# Mutations in a Two-Helix Minibinder Against uL13

The target is large ribosomal subunit protein uL13 from unclassified Enterobacteriaceae.

Target sequence, possibly one domain of the protein: MSNNTVSINNNHRSWYLINAKEQILGRLATKIVYYLIGKHKVAYTPSIDIGDYVIVINAQKINITGNKRKNKFYFSHSGYSGGFKKISFEKLISINPQKIIHHAVKGMLPKNKIGCMVLKRLKIYADKTHQHQAQQHIHNI

Starting design, a minibinder of 64 residues: GDEEEADELIDELFRRSARRIERFFRRFLRGLRRNGGEETLEYYADRYDELLDEMFEEFIAELQ

Predicted starting complex, target first:
């Protein structure tokens, strides 16, 4: 009886769903990377990409506690006000939450072919609706 | 528009901090190799939150 005790099959990848609502960016990104690189799997090996797909929903509802900074207003030089727009993490998230999460995750991935392939499996949505309802067995985490 | 400005600011924020994030990632992977438990994952998750907060605060201060 032949036994193939080390066989890593990448023909099928699982799909995981993470709700970003109330989650803090760094914790969210770390959790995403954990599943994207396949570290949660027993067969994990750094040289082989066995990672899974990760869907992130409610990206614009990330908890912003502790991340609030605002620019001050300046008076204009010729009687003008320093009417700077308030630039805060909260505002950047409201405009492009996908990009912020994408960058936070990208920075945590290797800068090589594996990292590039892994990053393509990350799907980020601003609200609770995503485009992968046809996938069976999406694991909610 | 506001969307293009936000995109540029996000790009610049992460570009300026890329080496700090890379060093953090290497420490994270070493930590997981030594002890891959959930406690280790949570420790580094909190450290990444702190790093991102610092990056943002420094970036905003430089815009003023």

Every structure and every binding outcome below is a computational prediction; nothing was measured in the laboratory.

## L52N

The first candidate carries L52N, in the binder's second helix. It is a much poorer predicted binder than the parent, here the starting design, so the parent is kept. In the parent, Leu52 packs against Leu25, in a helix of the target. With Asn52 the model no longer places the binder confidently, so no new contacts can be read. A likely reason is polarity: asparagine's amide is a poor partner for a greasy leucine.

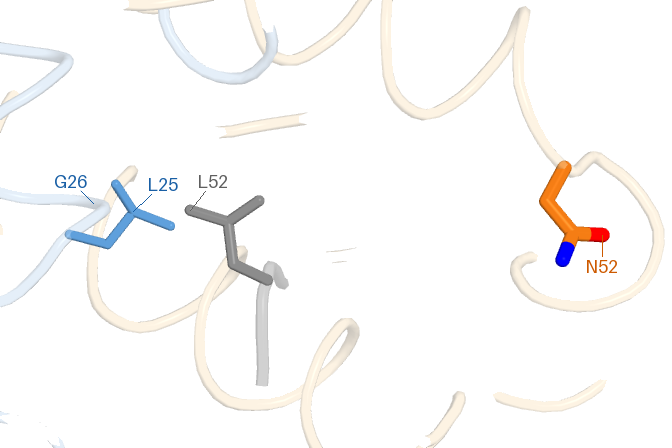
Close-up of L52N, with the variant laid onto the earlier design's pose: old side chain gray, new one orange, target residues Leu25 and Gly26 blue. Throughout, dashed lines are the polar contacts of just the one model drawn; the text counts only contacts that most of the models share.

## E22L

This candidate changes Glu22, in the binder's first helix, to leucine. By the model it is much less likely to bind, and the parent stays. Glu22 only grazes the target's Gly107, so little direct contact was at stake. Even so, the predicted complex loses its confident arrangement once leucine is there. The parent's contacts do not explain so large a drop. What can be said is that a charged side chain has become a greasy one at a place where the parent shows almost no packing to gain from.

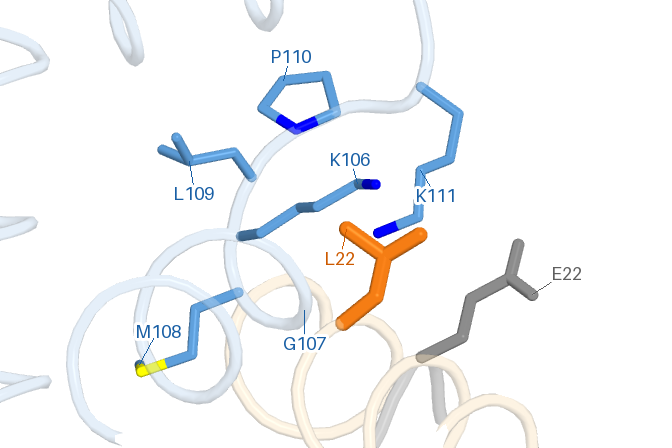
Close-up of E22L, with the variant laid onto the earlier design's pose, near target residues Lys106 to Lys111.

## A6G + E62A

Two mutations arrive together: A6G in helix 1 and E62A near the end of helix 2. The candidate is a better predicted binder, and both mutations carry forward into the new parent. Ala6 packs on the target's Ile95; Gly6, having no side chain beyond hydrogen, merely brushes Leu92 and Ile95. Residue 62 has no steady contact with the target before or after. The interface at these positions therefore shrinks slightly, and the contacts do not explain the gain. Nor can it be assigned to either mutation, since neither is tried alone.

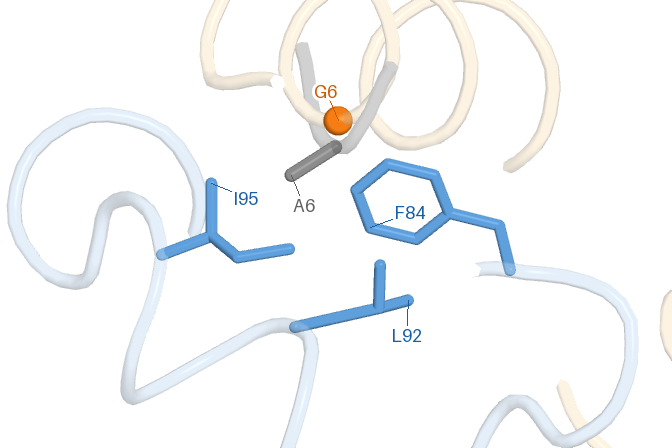
Close-up of A6G beside target residues Phe84, Leu92 and Ile95.

## F25I

Phe25, in helix 1, becomes isoleucine. The candidate strongly underperforms the parent in silico and is set aside. Phe25 packs on a broad greasy patch of the target: Val33 and Met108 in helices, and Leu109 and Pro110 in the loop that follows. Ile25 keeps only Met108. Elsewhere, the salt bridge between the binder's Glu42 and the target's Arg27 also disappears. Both side chains are hydrophobic, so the probable difference is size: isoleucine is too small to cover what the aromatic ring covers.

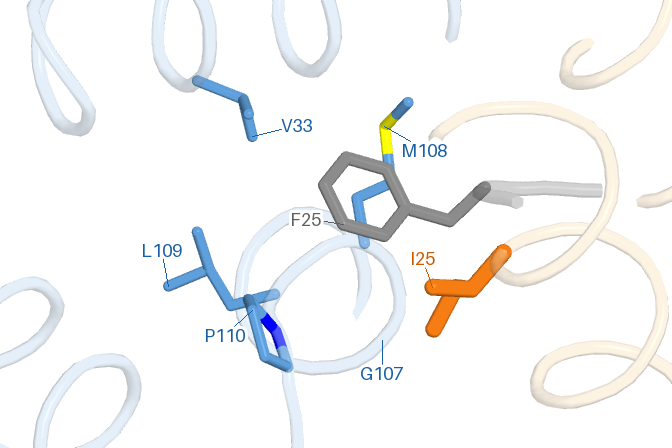
Close-up of F25I with target residues Val33, Gly107, Met108, Leu109 and Pro110.

## L13F

Here Leu13, in the middle of helix 1, is replaced by phenylalanine. The mutation is predicted to improve binding, and L13F joins the parent. Leu13 has no steady contact with the target, whereas Phe13 packs on Phe89, a residue in one of the target's helices. The larger aromatic side chain probably reaches a hydrophobic partner that leucine does not, turning an idle position into part of the interface.

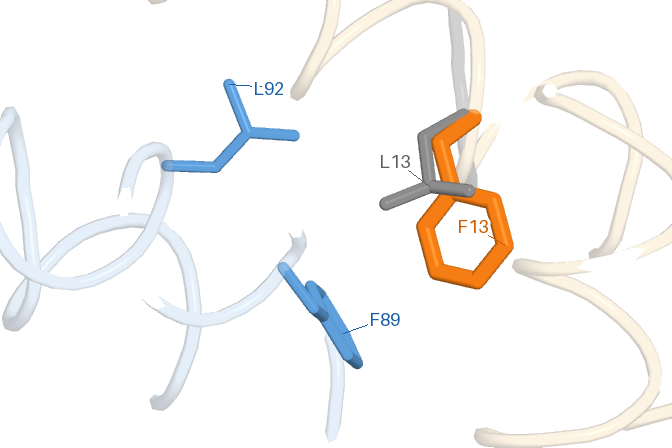
Close-up of L13F near target residues Phe89 and Leu92.

## E5L + F56L

This candidate combines E5L in helix 1 with F56L in helix 2. It performs about as well as the parent in silico, so the parent is unchanged. Glu5 gives up a salt bridge with the target's Lys85, and Leu5 packs on Ile87 instead. Phe56 packs on Ser88, Phe89 and Leu92; Leu56 holds only Phe89.

Other contacts shift too. Asp2 gains a salt bridge with Lys91, while Glu3 packs on Ile95 and Asp53 on Thr65. In exchange, Leu9 loses Leu92, and Asp49 loses both its packing on Gly26 and its hydrogen bond to that residue's backbone. Gains and losses may simply offset, and the separate effect of each mutation stays unknown.

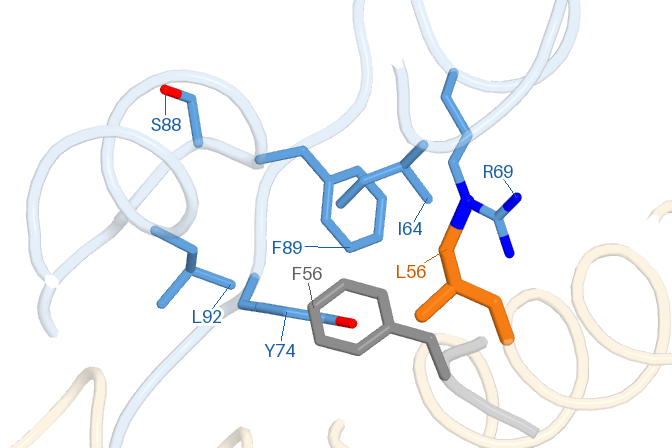
Close-up of F56L with target residues Ile64, Arg69, Tyr74, Ser88, Phe89 and Leu92.

## E3L

Glu3, near the start of helix 1, becomes leucine. The candidate is a poorer predicted binder, and the parent remains. Glutamate and leucine alike make only slight contact with the target's Ile95. On paper a leucine should suit an isoleucine neighbour, yet no firmer packing appears. The listed contacts do not account for the decline; they show only that a charge is given up with no visible hydrophobic gain.

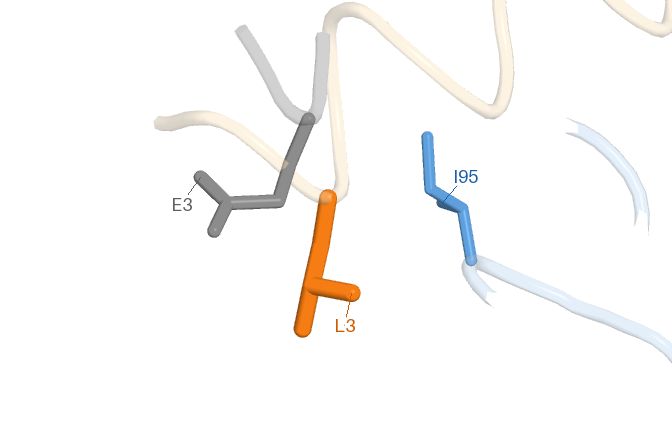
Close-up of E3L beside the target's Ile95.

## F14Y + Y44F

The two mutations here are in effect a hydroxyl added in helix 1 (F14Y) and one removed in helix 2 (Y44F). Together they make the candidate much less likely to bind, by the model, and neither is kept. Phe14 packs on His103 and Ala104 in a target helix. Tyr14 retains both, adds Ile100, and forms a hydrogen bond to that residue's backbone. Residue 44 only skims Thr30 in either form.

Locally, then, position 14 looks richer, while farther off Leu9 loses Leu92 and Ile21 loses Met108. Those losses seem too modest to explain the size of the drop, and the pair cannot be untangled.

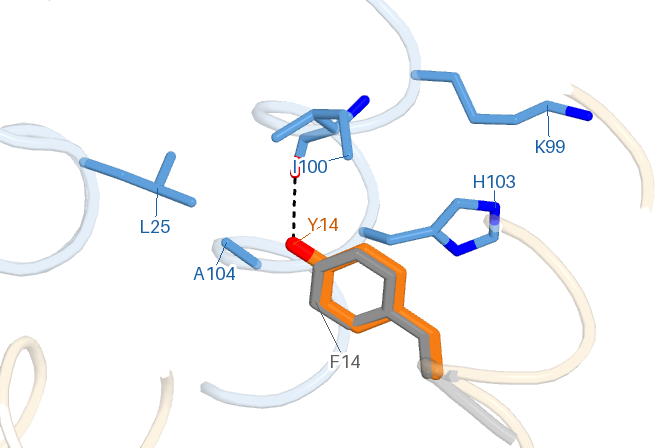
Close-up of F14Y with target residues Leu25, Lys99, Ile100, His103 and Ala104.

## D49G

Asp49, in helix 2, is changed to glycine. The candidate is a far poorer predicted binder, and the parent is retained. Asp49 packs on the target's Ile24 and Gly26, and its side chain hydrogen-bonds to the backbone of Gly26 and Arg27. Gly49 leaves the model without a confident placement of the binder. The likely reason is direct: glycine has no side chain with which to make any of these contacts.

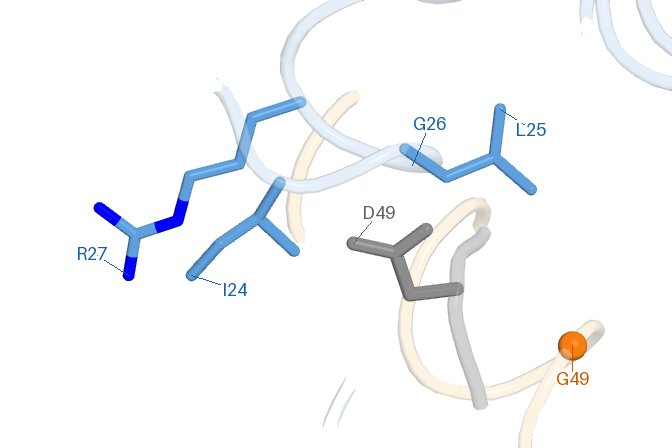
Close-up of D49G with target residues Ile24, Leu25, Gly26 and Arg27.

## F13V

Position 13 is revisited, with the parent's Phe13 becoming valine. The mutation is predicted to impair binding, so phenylalanine stays. Phe13 packs on the target's Phe89, but Val13 has no steady contact, much like the original leucine. Three contacts elsewhere also go: Ile21 with Met108, Leu32 with Tyr34, and Glu42's salt bridge with Arg27. Valine is hydrophobic but small, which suggests that greasiness alone is not enough here and that the size of the aromatic ring matters.

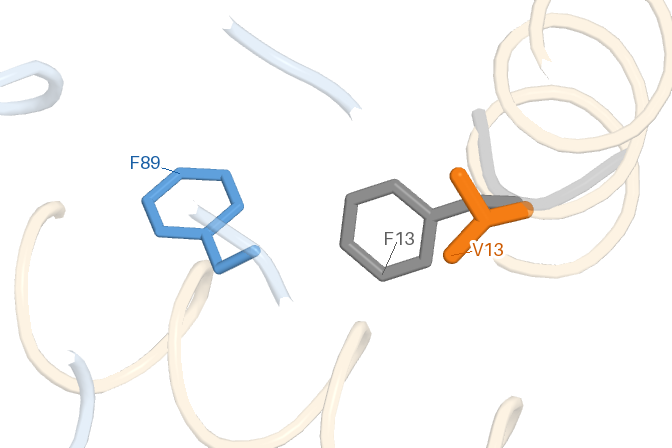
Close-up of F13V beside the target's Phe89.

## L29F

Leu29, toward the end of helix 1, becomes phenylalanine. The candidate underperforms the parent in silico and is not adopted. Leu29 lightly touches the target's Ile37 and Tyr44, while Phe29 packs properly on Ile37. That local gain comes with the loss of Ile21's packing on Met108, Leu32's packing on Tyr34, and the salt bridge between Glu42 and Arg27. One more hydrophobic contact apparently does not make up for those three.

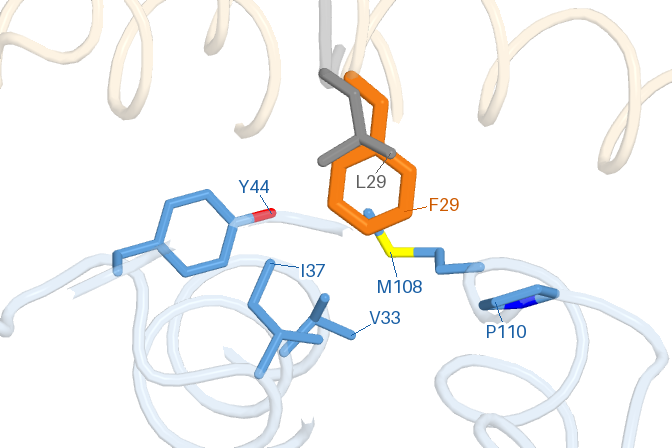
Close-up of L29F with target residues Val33, Ile37, Tyr44, Met108 and Pro110.

## A45Q + D46Y

Two neighbours in helix 2 change at once, A45Q and D46Y. The result is a much poorer predicted binder, and the parent is kept. Ala45 packs on the target's Arg27 and Thr30, and Asp46 forms a salt bridge with Arg27. In the candidate the binder has no confident placement, so the fate of these contacts is unknown. Losing a negative charge opposite an arginine is a plausible cause, but the larger side chain at position 45 could matter just as much.

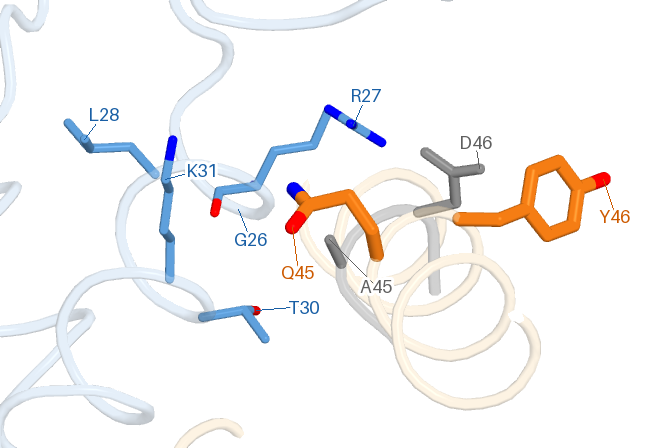
Close-up of A45Q and D46Y, with the variant laid onto the earlier design's pose, near target residues Gly26 to Lys31 except Ala29.

## L29R

Position 29 is tried again, this time from leucine to arginine. The candidate outperforms the parent in silico, and L29R is carried forward. In place of Leu29's slight touches, Arg29 hydrogen-bonds to the backbone of Gly107 and packs along Met108, Leu109, Pro110 and Lys111. It does so despite sitting near the like charge of Lys111.

Nearby, Ile10 gains Ile95 and Asn96, and Phe13 gains Leu92; Asp11 loses a hydrogen bond to His103, Phe14 loses Ala104, and Ile21 loses Gly107. Arginine's advantage is probably that it is both long and polar, offering packing and a hydrogen bond that neither leucine nor phenylalanine can supply.

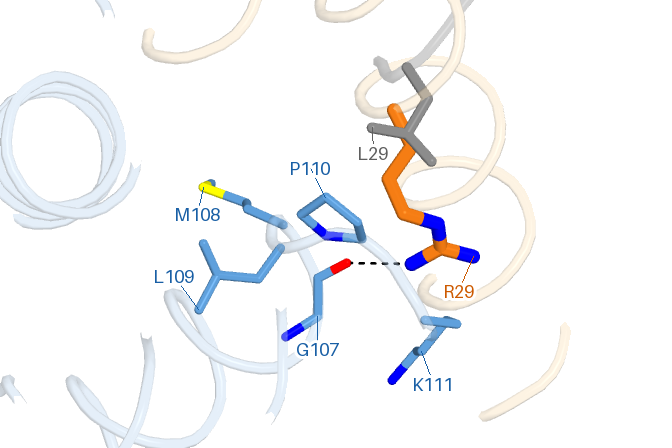
Close-up of L29R, with the old binder laid onto the new pose, near target residues Gly107 to Lys111.

## D11L + F56Y

This candidate joins D11L in helix 1 to F56Y in helix 2. It is much less likely to bind, by the model, and the parent stands. Asp11 makes a salt bridge with the target's Lys99; Leu11 has no steady contact. Phe56 packs on Tyr74, Ser88, Phe89 and Leu92, of which Tyr56 keeps Tyr74 and Phe89.

Ile10 also loses Ile95 and Lys99, and Arg29 loses Pro110, though Asp49 gains a hydrogen bond to the backbone of Gly66. Removing the acid opposite Lys99 may well contribute, but the two mutations are not separated.

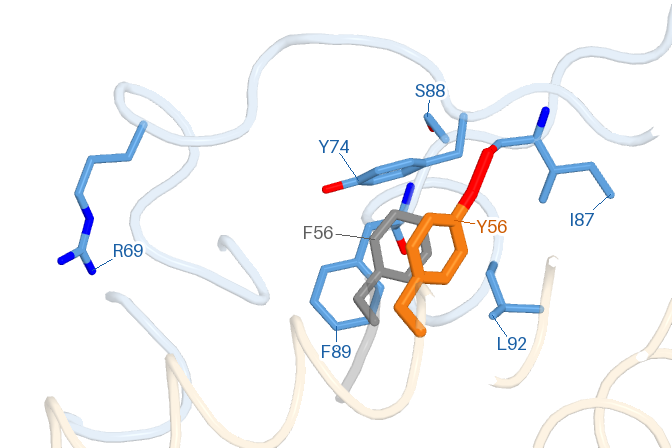
Close-up of F56Y with target residues Arg69, Tyr74, Ile87, Ser88, Phe89 and Leu92.

## E5D + F14M

E5D shortens an acidic side chain, and F14M swaps an aromatic one for a flexible thioether. The candidate is a poorer predicted binder, and the parent is unchanged. Residue 5 has no steady target contact in either form. Phe14 packs on Ile100 and His103, but Met14 only on His103.

Around them, Asp7 gains a salt bridge with Lys99, Ile21 gains His103 and Phe25 gains Ala104, while Phe13 loses Leu92 and Tyr48 loses Gly26. The lost aromatic ring is a reasonable suspect, though E5D cannot be excluded.

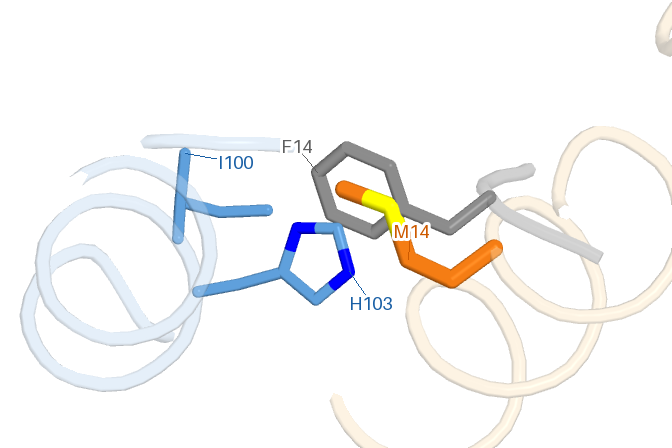
Close-up of F14M beside target residues Ile100 and His103.

## G6N + D11Y

The last candidate pairs G6N with D11Y, both in helix 1. Binding is predicted to be impaired, and neither mutation is accepted. Asn6 packs on Ile95, which Gly6 merely grazes. Tyr11, however, has no steady contact where Asp11 had its salt bridge with Lys99. Asp7 also loses its hydrogen bond to Asn96, and Ile10 its packing on Lys99 and Ile100. The missing negative charge opposite Lys99 is again a plausible factor, without being proven the sole one.

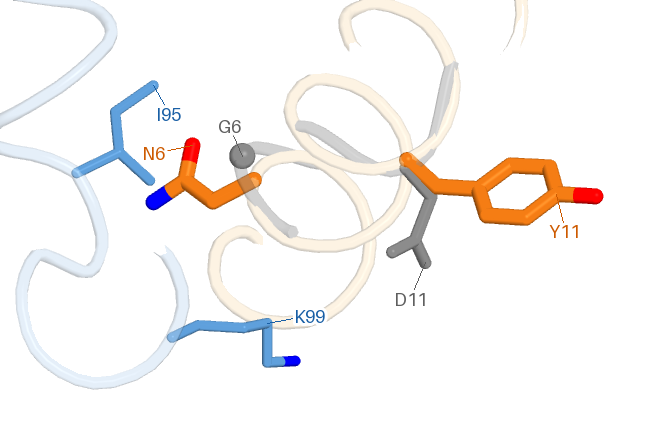
Close-up of G6N and D11Y with target residues Ile95 and Lys99.

## The final design

The best design is the parent that emerged with L29R. It carries A6G, L13F, L29R and E62A, and is a far better predicted binder than the starting design.

Final sequence: GDEEEGDELIDEFFRRSARRIERFFRRFRRGLRRNGGEETLEYYADRYDELLDEMFEEFIAALQ

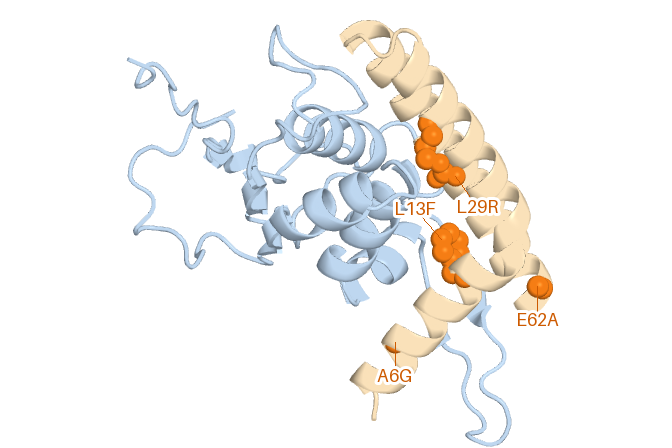
The whole final complex, target pale blue and binder pale orange, with side chains that differ from the start shown as orange spheres.

## What this target wants from a binder

The predictions favor large hydrophobic side chains on helix 1 facing the target's helical surface from Phe89 to Met108. Phenylalanine is preferred at position 13 over both leucine and valine, and at position 25 over isoleucine. At position 14 it also looks best, although tyrosine and methionine were each tested alongside another mutation. On helix 2, Leu52 should stay greasy against Leu25. Position 56 is less settled: leucine there, paired with E5L, makes little difference, and tyrosine is tested only with D11L.

Charge matters where the target offers a partner. Asp49 appears essential beside Gly26 and Arg27. Asp46 and Asp11 probably serve Arg27 and Lys99, though their replacements never came alone. At position 29, a long polar arginine suits the backbone of Gly107 and the loop after it better than leucine or phenylalanine.

The predictions advise against trimming the aromatic residues, removing the helix 2 acid at position 49, or adding leucine at positions 3 and 22, where it wins no clear packing. A small residue at position 6 seems acceptable, but its own contribution remains unresolved.